Mutating a minibinder against a Rickettsia phosphoesterase

The target was the Swiss Army Knife 2H phosphoesterase domain-containing protein from Rickettsia, possibly a single domain of it: MHKNELIFQKLDNPELIKVAKTLKNEGVVLQEKNYTYLKISDDFIHKLYPLIVEHEYLQKPNYFSEQCNIGAHITITYPNEQTVINNQDINVIHSFEIEELAKTQIENKQYYVLKVSSPSLISLRKKYQLPPQLNFKGYKVSLHITIAIKQLI

The starting design was a 91-residue minibinder: MRELLEEAIRGAAEFARREAAKGDAELAGRFRELRRLLEEALRRGERPSEEDKARIREAFRRLKRLYAEKNPDVQDERLDRAFLAVDRLIR

Folding the sequences together gives this model.
């Protein structure tokens, strides 16, 4: 079925991009129940969130709480994509490249993200018969790191 | 707008005390300065003037960055509520 593609608005923040490109651009594939992600350095949130929040108050994503403590990551498969990743592909290292800082909105919530590219993660998705774009709540979305959110009125 | 100012003042005061108790005099001072600016705005009326907004915005900008840098792994709903109140006041 045809899925909505998210519209991303590029944000210009040269300091944030400069810092982002100094961070380790590798991660390890982990899986928690119905969710597969590339675990990356928490510095992608710890060091970048302060640089974006000073311009507008934004909330951290809920990745450092008792309910969810996976930290900074790049989603590989969402639960609604109904895909089980085999153990041979877990704990494998993948790299990625920082593309740009952007924001998008789904319903009454904005997401502030670093868009990334990773040919090896796209290949991993193809291995499991998944298209290169992810399916997030029925929306097509590219690989990204969420660094901040904003709940709208 | 008075209720929003009072909420922001309470939050700034609370976090000034919390940071002082943790021994972070820099953050405590930043929260106290924000509180002072908010209290001055409240004394002048129920809605901050553009001059008050400018002073609050600058103090708030610096506080937000410093707090996030010093507390990278903290998620705190009370802080969020206080900071959202300030954000709405300076729009």
């Amino acid at each position: 079925m045809h899925k909505n593609e998210l519209i991303f608005q590029k944000l210009d923040n040269p300091e944030l991009i400069k810092v982002a490109k100094t961070l380790k651009n590798e991660g390890v594939v982990l899986q928690e129940k119905n969710y597969t992600y590339l675990k990356i350095s928490d510095d992608f949130i710890h060091k970048l969130y302060p640089l974006i929040v000073e311009h507008e108050y934004l909330q951290k994503p809920n990745y450092f709480s008792e309910q969810c403590n996976i930290g900074a990551h790049i989603t590989i498969t969402y639960p609604n994509e109904q895909t089980v990743i085999n153990n041979q592909d877990i704990n494998v290292i993948h790299s990625f490249e920082i593309e740009e800082l952007a924001k998008t909105q789904i319903e009454n919530k904005q997401y502030y993200v670093l868009k990334v590219s990773s040919p090896s993660l796209i290949s991993l998705r193809k291995k499991y018969q998944l298209p290169p774009q992810l399916n997030f709540k029925g929306y097509k979305v590219s690989l990204h790191i969420t660094i901040a959110i904003k709940q709208l009125i | 707008m008075r209720e929003l100012l009072e909420e922001a003042i309470r939050g700034a005061a609370e976090f000034a005390r919390r940071e002082a108790a943790k021994g972070d005099a820099e953050l405590a001072g930043r929260f106290r300065e924000l509180r002072r600016l908010l209290e001055e705005a409240l004394r002048r009326g129920e809605r901050p003037s553009e001059e008050d907004k400018a002073r609050i915005r600058e103090a708030f900008r610096r506080l937000k960055r410093l707090y996030a840098e010093k507390n990278p792994d903290v998620q705190d709903e009370r802080l969020d509520r206080a900071f959202l109140a300030v954000d709405r006041l300076i729009r």

The site on the target comprised a helical surface bearing H46, Y49, P50, V53 and E54, and the following loop, from E56 to S65. The binder met it with helix 3, helix 4 and the loop between them. All structures and outcomes here were computed, not measured, and real binding may differ.

1. Q75R was flagged for a predicted loss of affinity. Q75, in the binder's loop, had hydrogen-bonded to the backbone of target F64. With arginine, the complex could not be placed reliably, so the cause was unclear, though a longer, charged side chain may have fitted poorly there. The starting design remained the current lead.

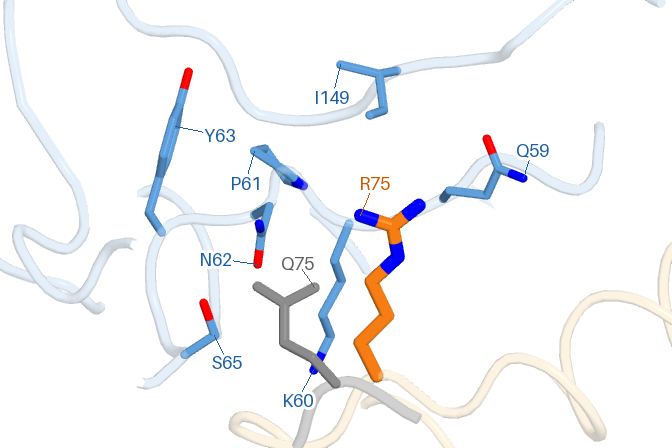
Q75R beside target residues Q59 to Y63 and S65, with the old side chain gray, the new one orange and the target's residues blue. Only one of the repeated predictions is pictured each time, with dashes for its possible hydrogen bonds; the text counts only contacts that most of the models share.

2. Taken on its own, L84I appeared binding-neutral in the prediction. Both side chains lay against target Y57 from helix 4, suggesting that either aliphatic shape served. Binder D87 gained a hydrogen bond to the Y57 backbone without evident benefit, and leucine was retained.

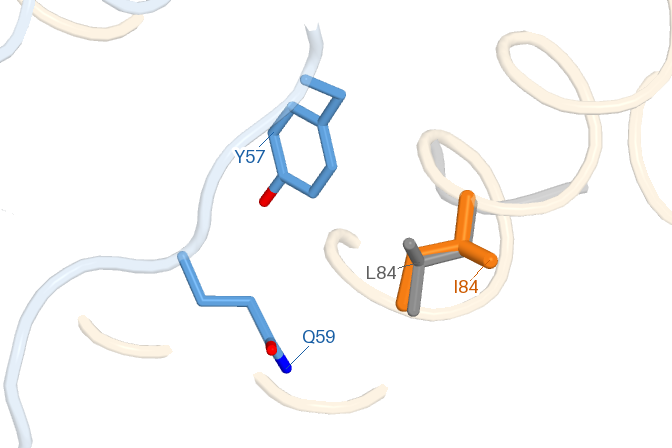
L84I with target Y57 and Q59.

3. The K64A mutant was predicted to bind more readily than the current lead. On helix 3, lysine had rested against target V53, E54 and Y57 and hydrogen-bonded to the V53 backbone. Alanine only grazed V53 and Y57, so lost contacts need not be a setback. A small, helix-favoring residue may have suited this partly hydrophobic spot better than a long, charged one. K64A was carried forward.

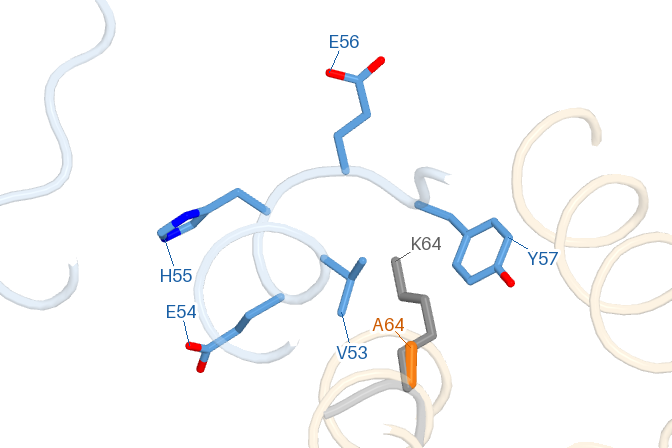
K64A with target residues V53 to Y57.

4. A64G was flagged for a large predicted loss of affinity. It removed the methyl group facing target V53 and Y57, and no dependable binding arrangement emerged. Glycine probably loosened helix 3 as well as giving up that slight contact. Alanine stayed.

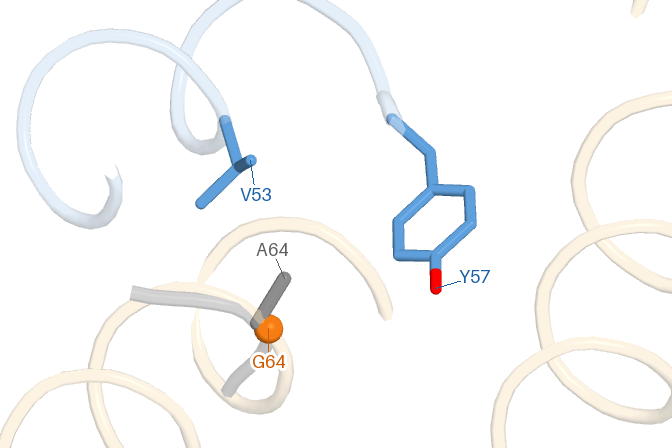
A64G with target V53 and Y57.

5. By itself, F83V appeared to disfavor modelled binding strongly. The phenylalanine on helix 4 had leaned against target Y57, whereas the valine mutant had no well-defined position on the target. Valine may have been too short to support the tyrosine ring, and it is also less suited to helices. The mutation was dropped.

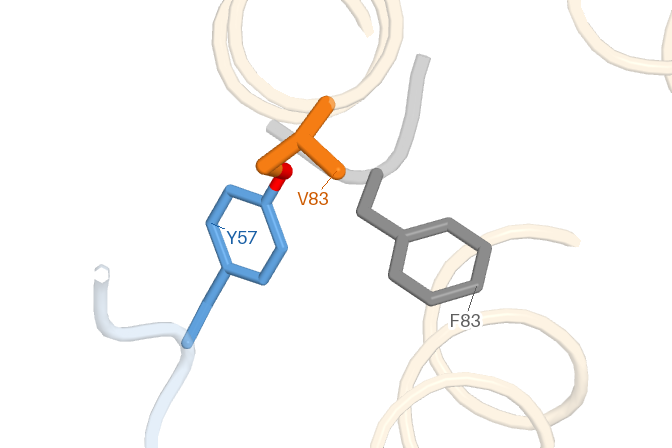
F83V with target Y57.

6. The R61L mutant was expected to bind better than the current lead. Arginine on helix 3 had touched target E54 and hydrogen-bonded to the H55 backbone. Leucine contacted E54, E56 and Y57, and binder A64 settled against Y57. This nonpolar fit plausibly outweighed the lost hydrogen bonds, which also included binder Q75 to target P61 and binder D80 to target Y57. R61L joined the lead.

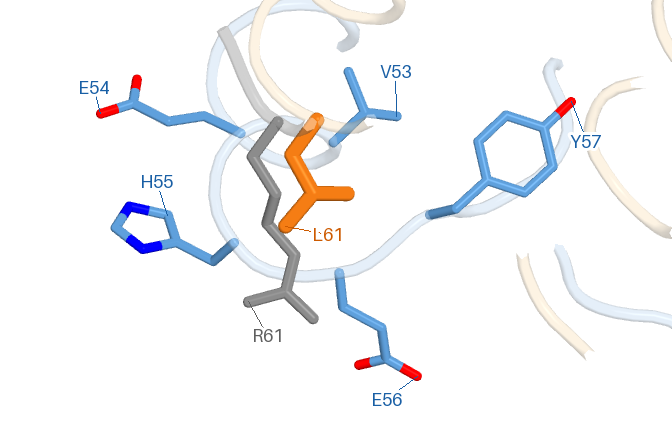
R61L with target residues V53 to Y57.

7. F60M with D73W was flagged for a predicted gain in affinity. On helix 3, methionine only brushed target Y57, where phenylalanine had made fuller contact. In the loop, aspartate had skimmed target H46, K60 and F64, whereas tryptophan lay against D42, H46 and F64. Binder Q75 also gained contact with target N62 and hydrogen bonds to the backbone of target K60 and P61. Replacing an acid near D42 with a broad aromatic ring was a plausible benefit, but neither mutation was tested alone. Both were kept.

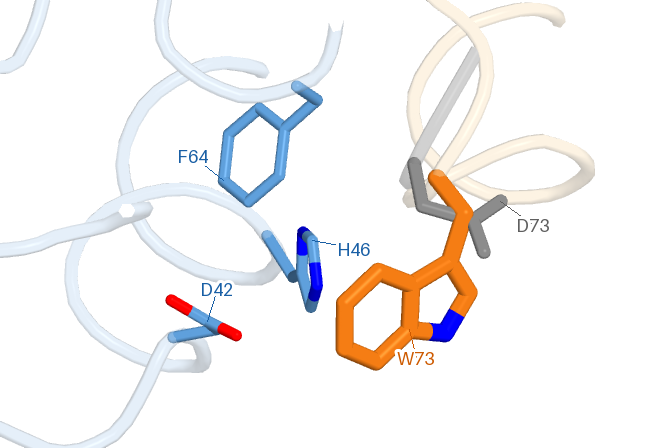
D73W with target D42, H46 and F64.

8. Taken alone, V74A appeared to favor binding in the model. This loop residue hydrogen-bonded to target K60 through its own backbone both before and after, so the contacts did not explain the gain. The mutant became the current lead.

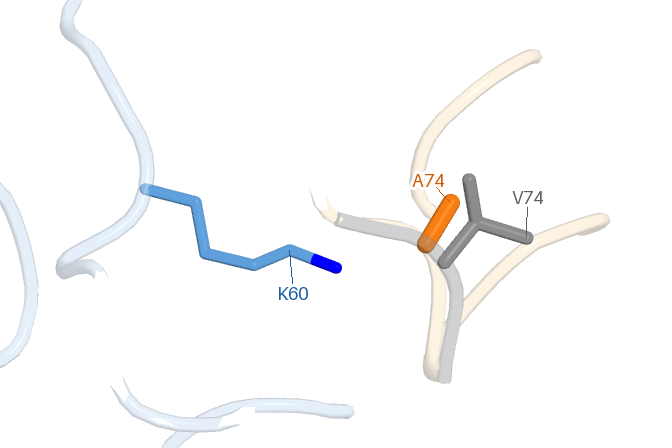
V74A with target K60.

9. The A64F and A74Q double mutant was predicted to bind far less readily than the current lead. Phenylalanine reached target Y49 in addition to V53 and Y57, and glutamine kept the backbone bond to target K60. Binder D87 gained contact with Y57, but binder L61 lost target E54, D80 lost target Q59, and Q75 lost its bond to the target Y63 backbone. The bulky ring may have wedged the surfaces apart, although glutamine could have shared the blame. Neither was kept.

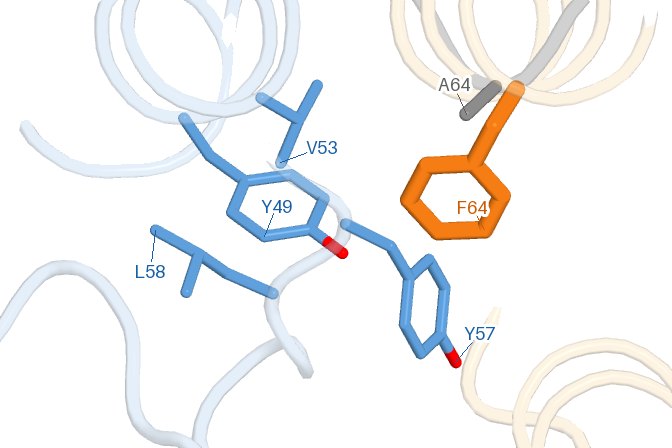
A64F with target Y49, V53, Y57 and L58.

10. D87N with R91Q was flagged for a predicted loss of affinity. D87 on helix 4 had formed a salt bridge with target K150, while the binder's terminal R91 had put a positive charge near that same lysine. Neither neutral replacement held a consistent contact. Losing the bridge may have cost more than relieving the repulsion gained, but the effects were not separated. The lead was unchanged.

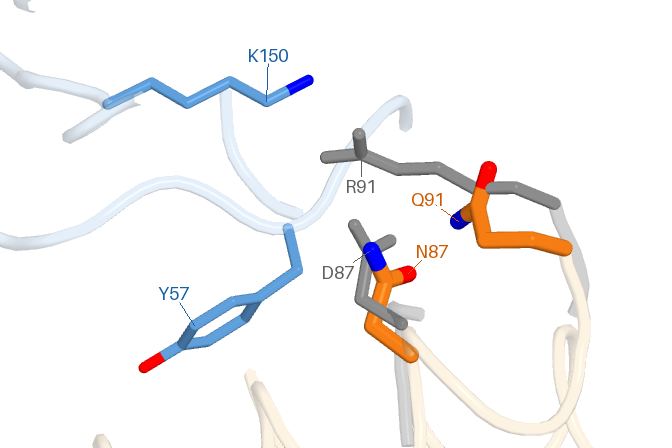
D87N and R91Q with target Y57 and K150.

11. Taken together, P72D and F83V appeared to disfavor modelled binding strongly. The loop proline had rested on target H46 and made backbone hydrogen bonds to H46 and K60, while F83 had supported target Y57. The mutant could not be positioned reliably. Because F83V had already done similar damage alone, this said little about P72D. Both were discarded.

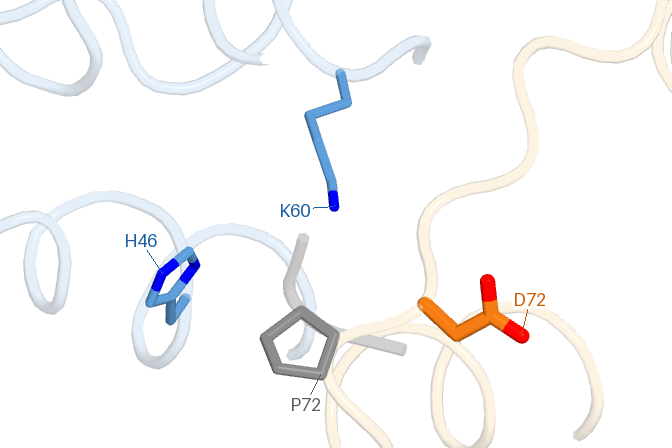
P72D with target H46 and K60, the mutant overlaid on the earlier design's pose.

12. The Q75D mutant was expected to bind much less readily than the current lead. Glutamine had hydrogen-bonded to the backbone of target K60, P61, Y63 and F64 and nestled against N62, F64 and S65. Aspartate kept only the S65 contact, and binder R65 lost its close fit against target E54. Shorter and unable to donate side-chain hydrogen bonds, aspartate probably could not replace the amide. Glutamine stayed.

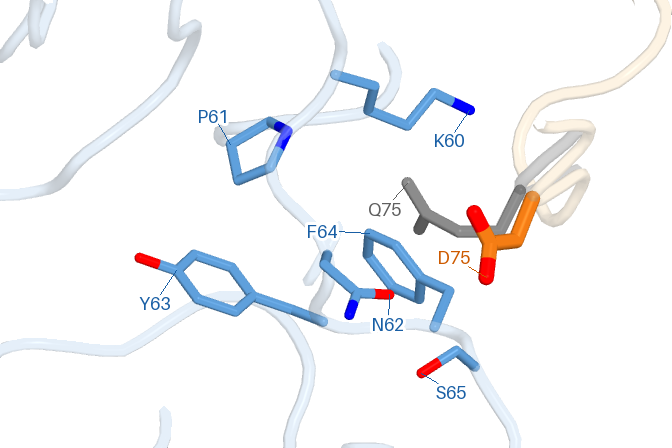
Q75D with target residues K60 to S65.

13. A64V with E69I was flagged as making little predicted difference to affinity. On helix 3, valine still met target V53 and Y57, and isoleucine met target P50 as glutamate had. Binder D87 gained contact with Y57, but binder L61 lost target E54, R65 lost its salt bridge to E54, and A68 lost target P50. The pair seemed tolerated, though opposing effects could have cancelled, and it was not adopted.

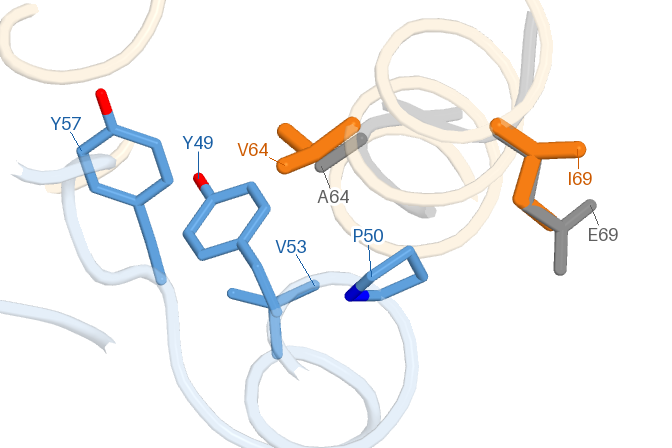
A64V and E69I with target Y49, P50, V53 and Y57.

14. On its own, L84Y appeared to disfavor binding in the prediction. Leucine had fitted against target Y57 and Q59, whereas tyrosine only skimmed Y57, Q151, L152 and I153. Binder L61 and R65 lost their close fit against target E54, and binder D80 lost target Q59. Since isoleucine had been tolerated, the larger ring was probably the problem. Leucine was retained.

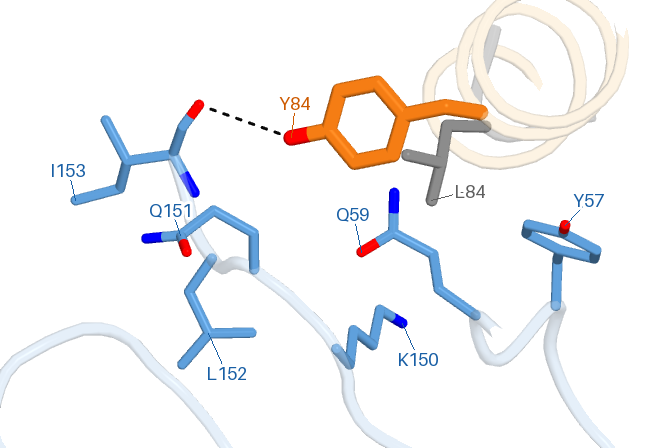
L84Y with target Y57, Q59 and K150 to I153.

15. The R65H mutant was predicted to bind far less readily than the current lead. Arginine on helix 3 had lain along target P50 and E54 and formed a salt bridge with E54. Histidine yielded no trustworthy complex, perhaps because it is shorter and mostly uncharged. Arginine stayed.

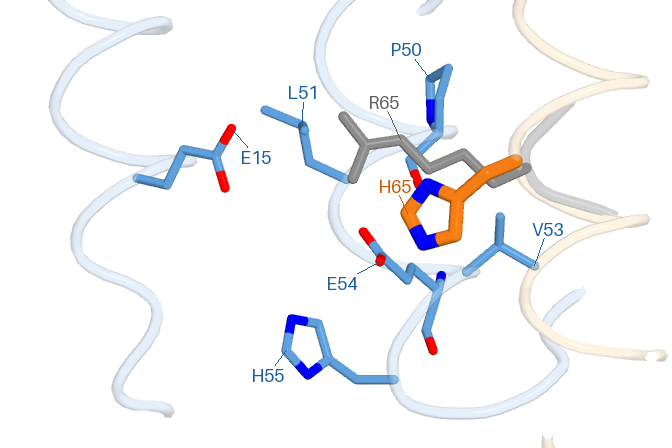
R65H with target E15, P50, V53 and E54, the mutant overlaid on the earlier design's pose.

The best design overall was mutant 8, carrying F60M, R61L, K64A, D73W and V74A. It was predicted to bind far better than the starting design, with a confidently modelled interface: MRELLEEAIRGAAEFARREAAKGDAELAGRFRELRRLLEEALRRGERPSEEDKARIREAMLRLARLYAEKNPWAQDERLDRAFLAVDRLIR

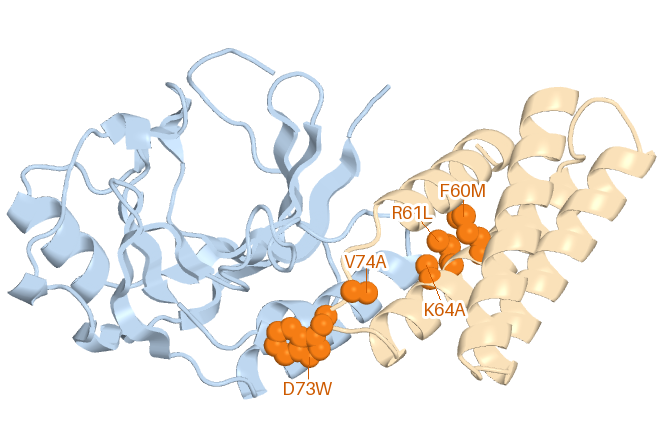
The final complex, with the target pale blue, the binder pale orange and side chains that differ from the start as orange spheres.

The predictions favored a snug, largely nonpolar surround for target Y57: leucine at binder position 61, alanine at 64, phenylalanine at 83 and an aliphatic residue at 84. In the binder's loop, they favored glutamine at 75 for bonding to the target's backbone and alanine over valine at 74, with backbone bonds to target K60 coming from positions 72 and 74. Tryptophan at 73 covered target H46 and F64, although its benefit was seen only alongside F60M. Arginine at binder position 65 suited target E54, and, less certainly, aspartate at 87 suited target K150.

The predictions argued against glycine or lysine at binder position 64, arginine or aspartate at 75, valine at 83, tyrosine at 84 and histidine at 65. A large ring at 64 was also suspect, though never tested alone.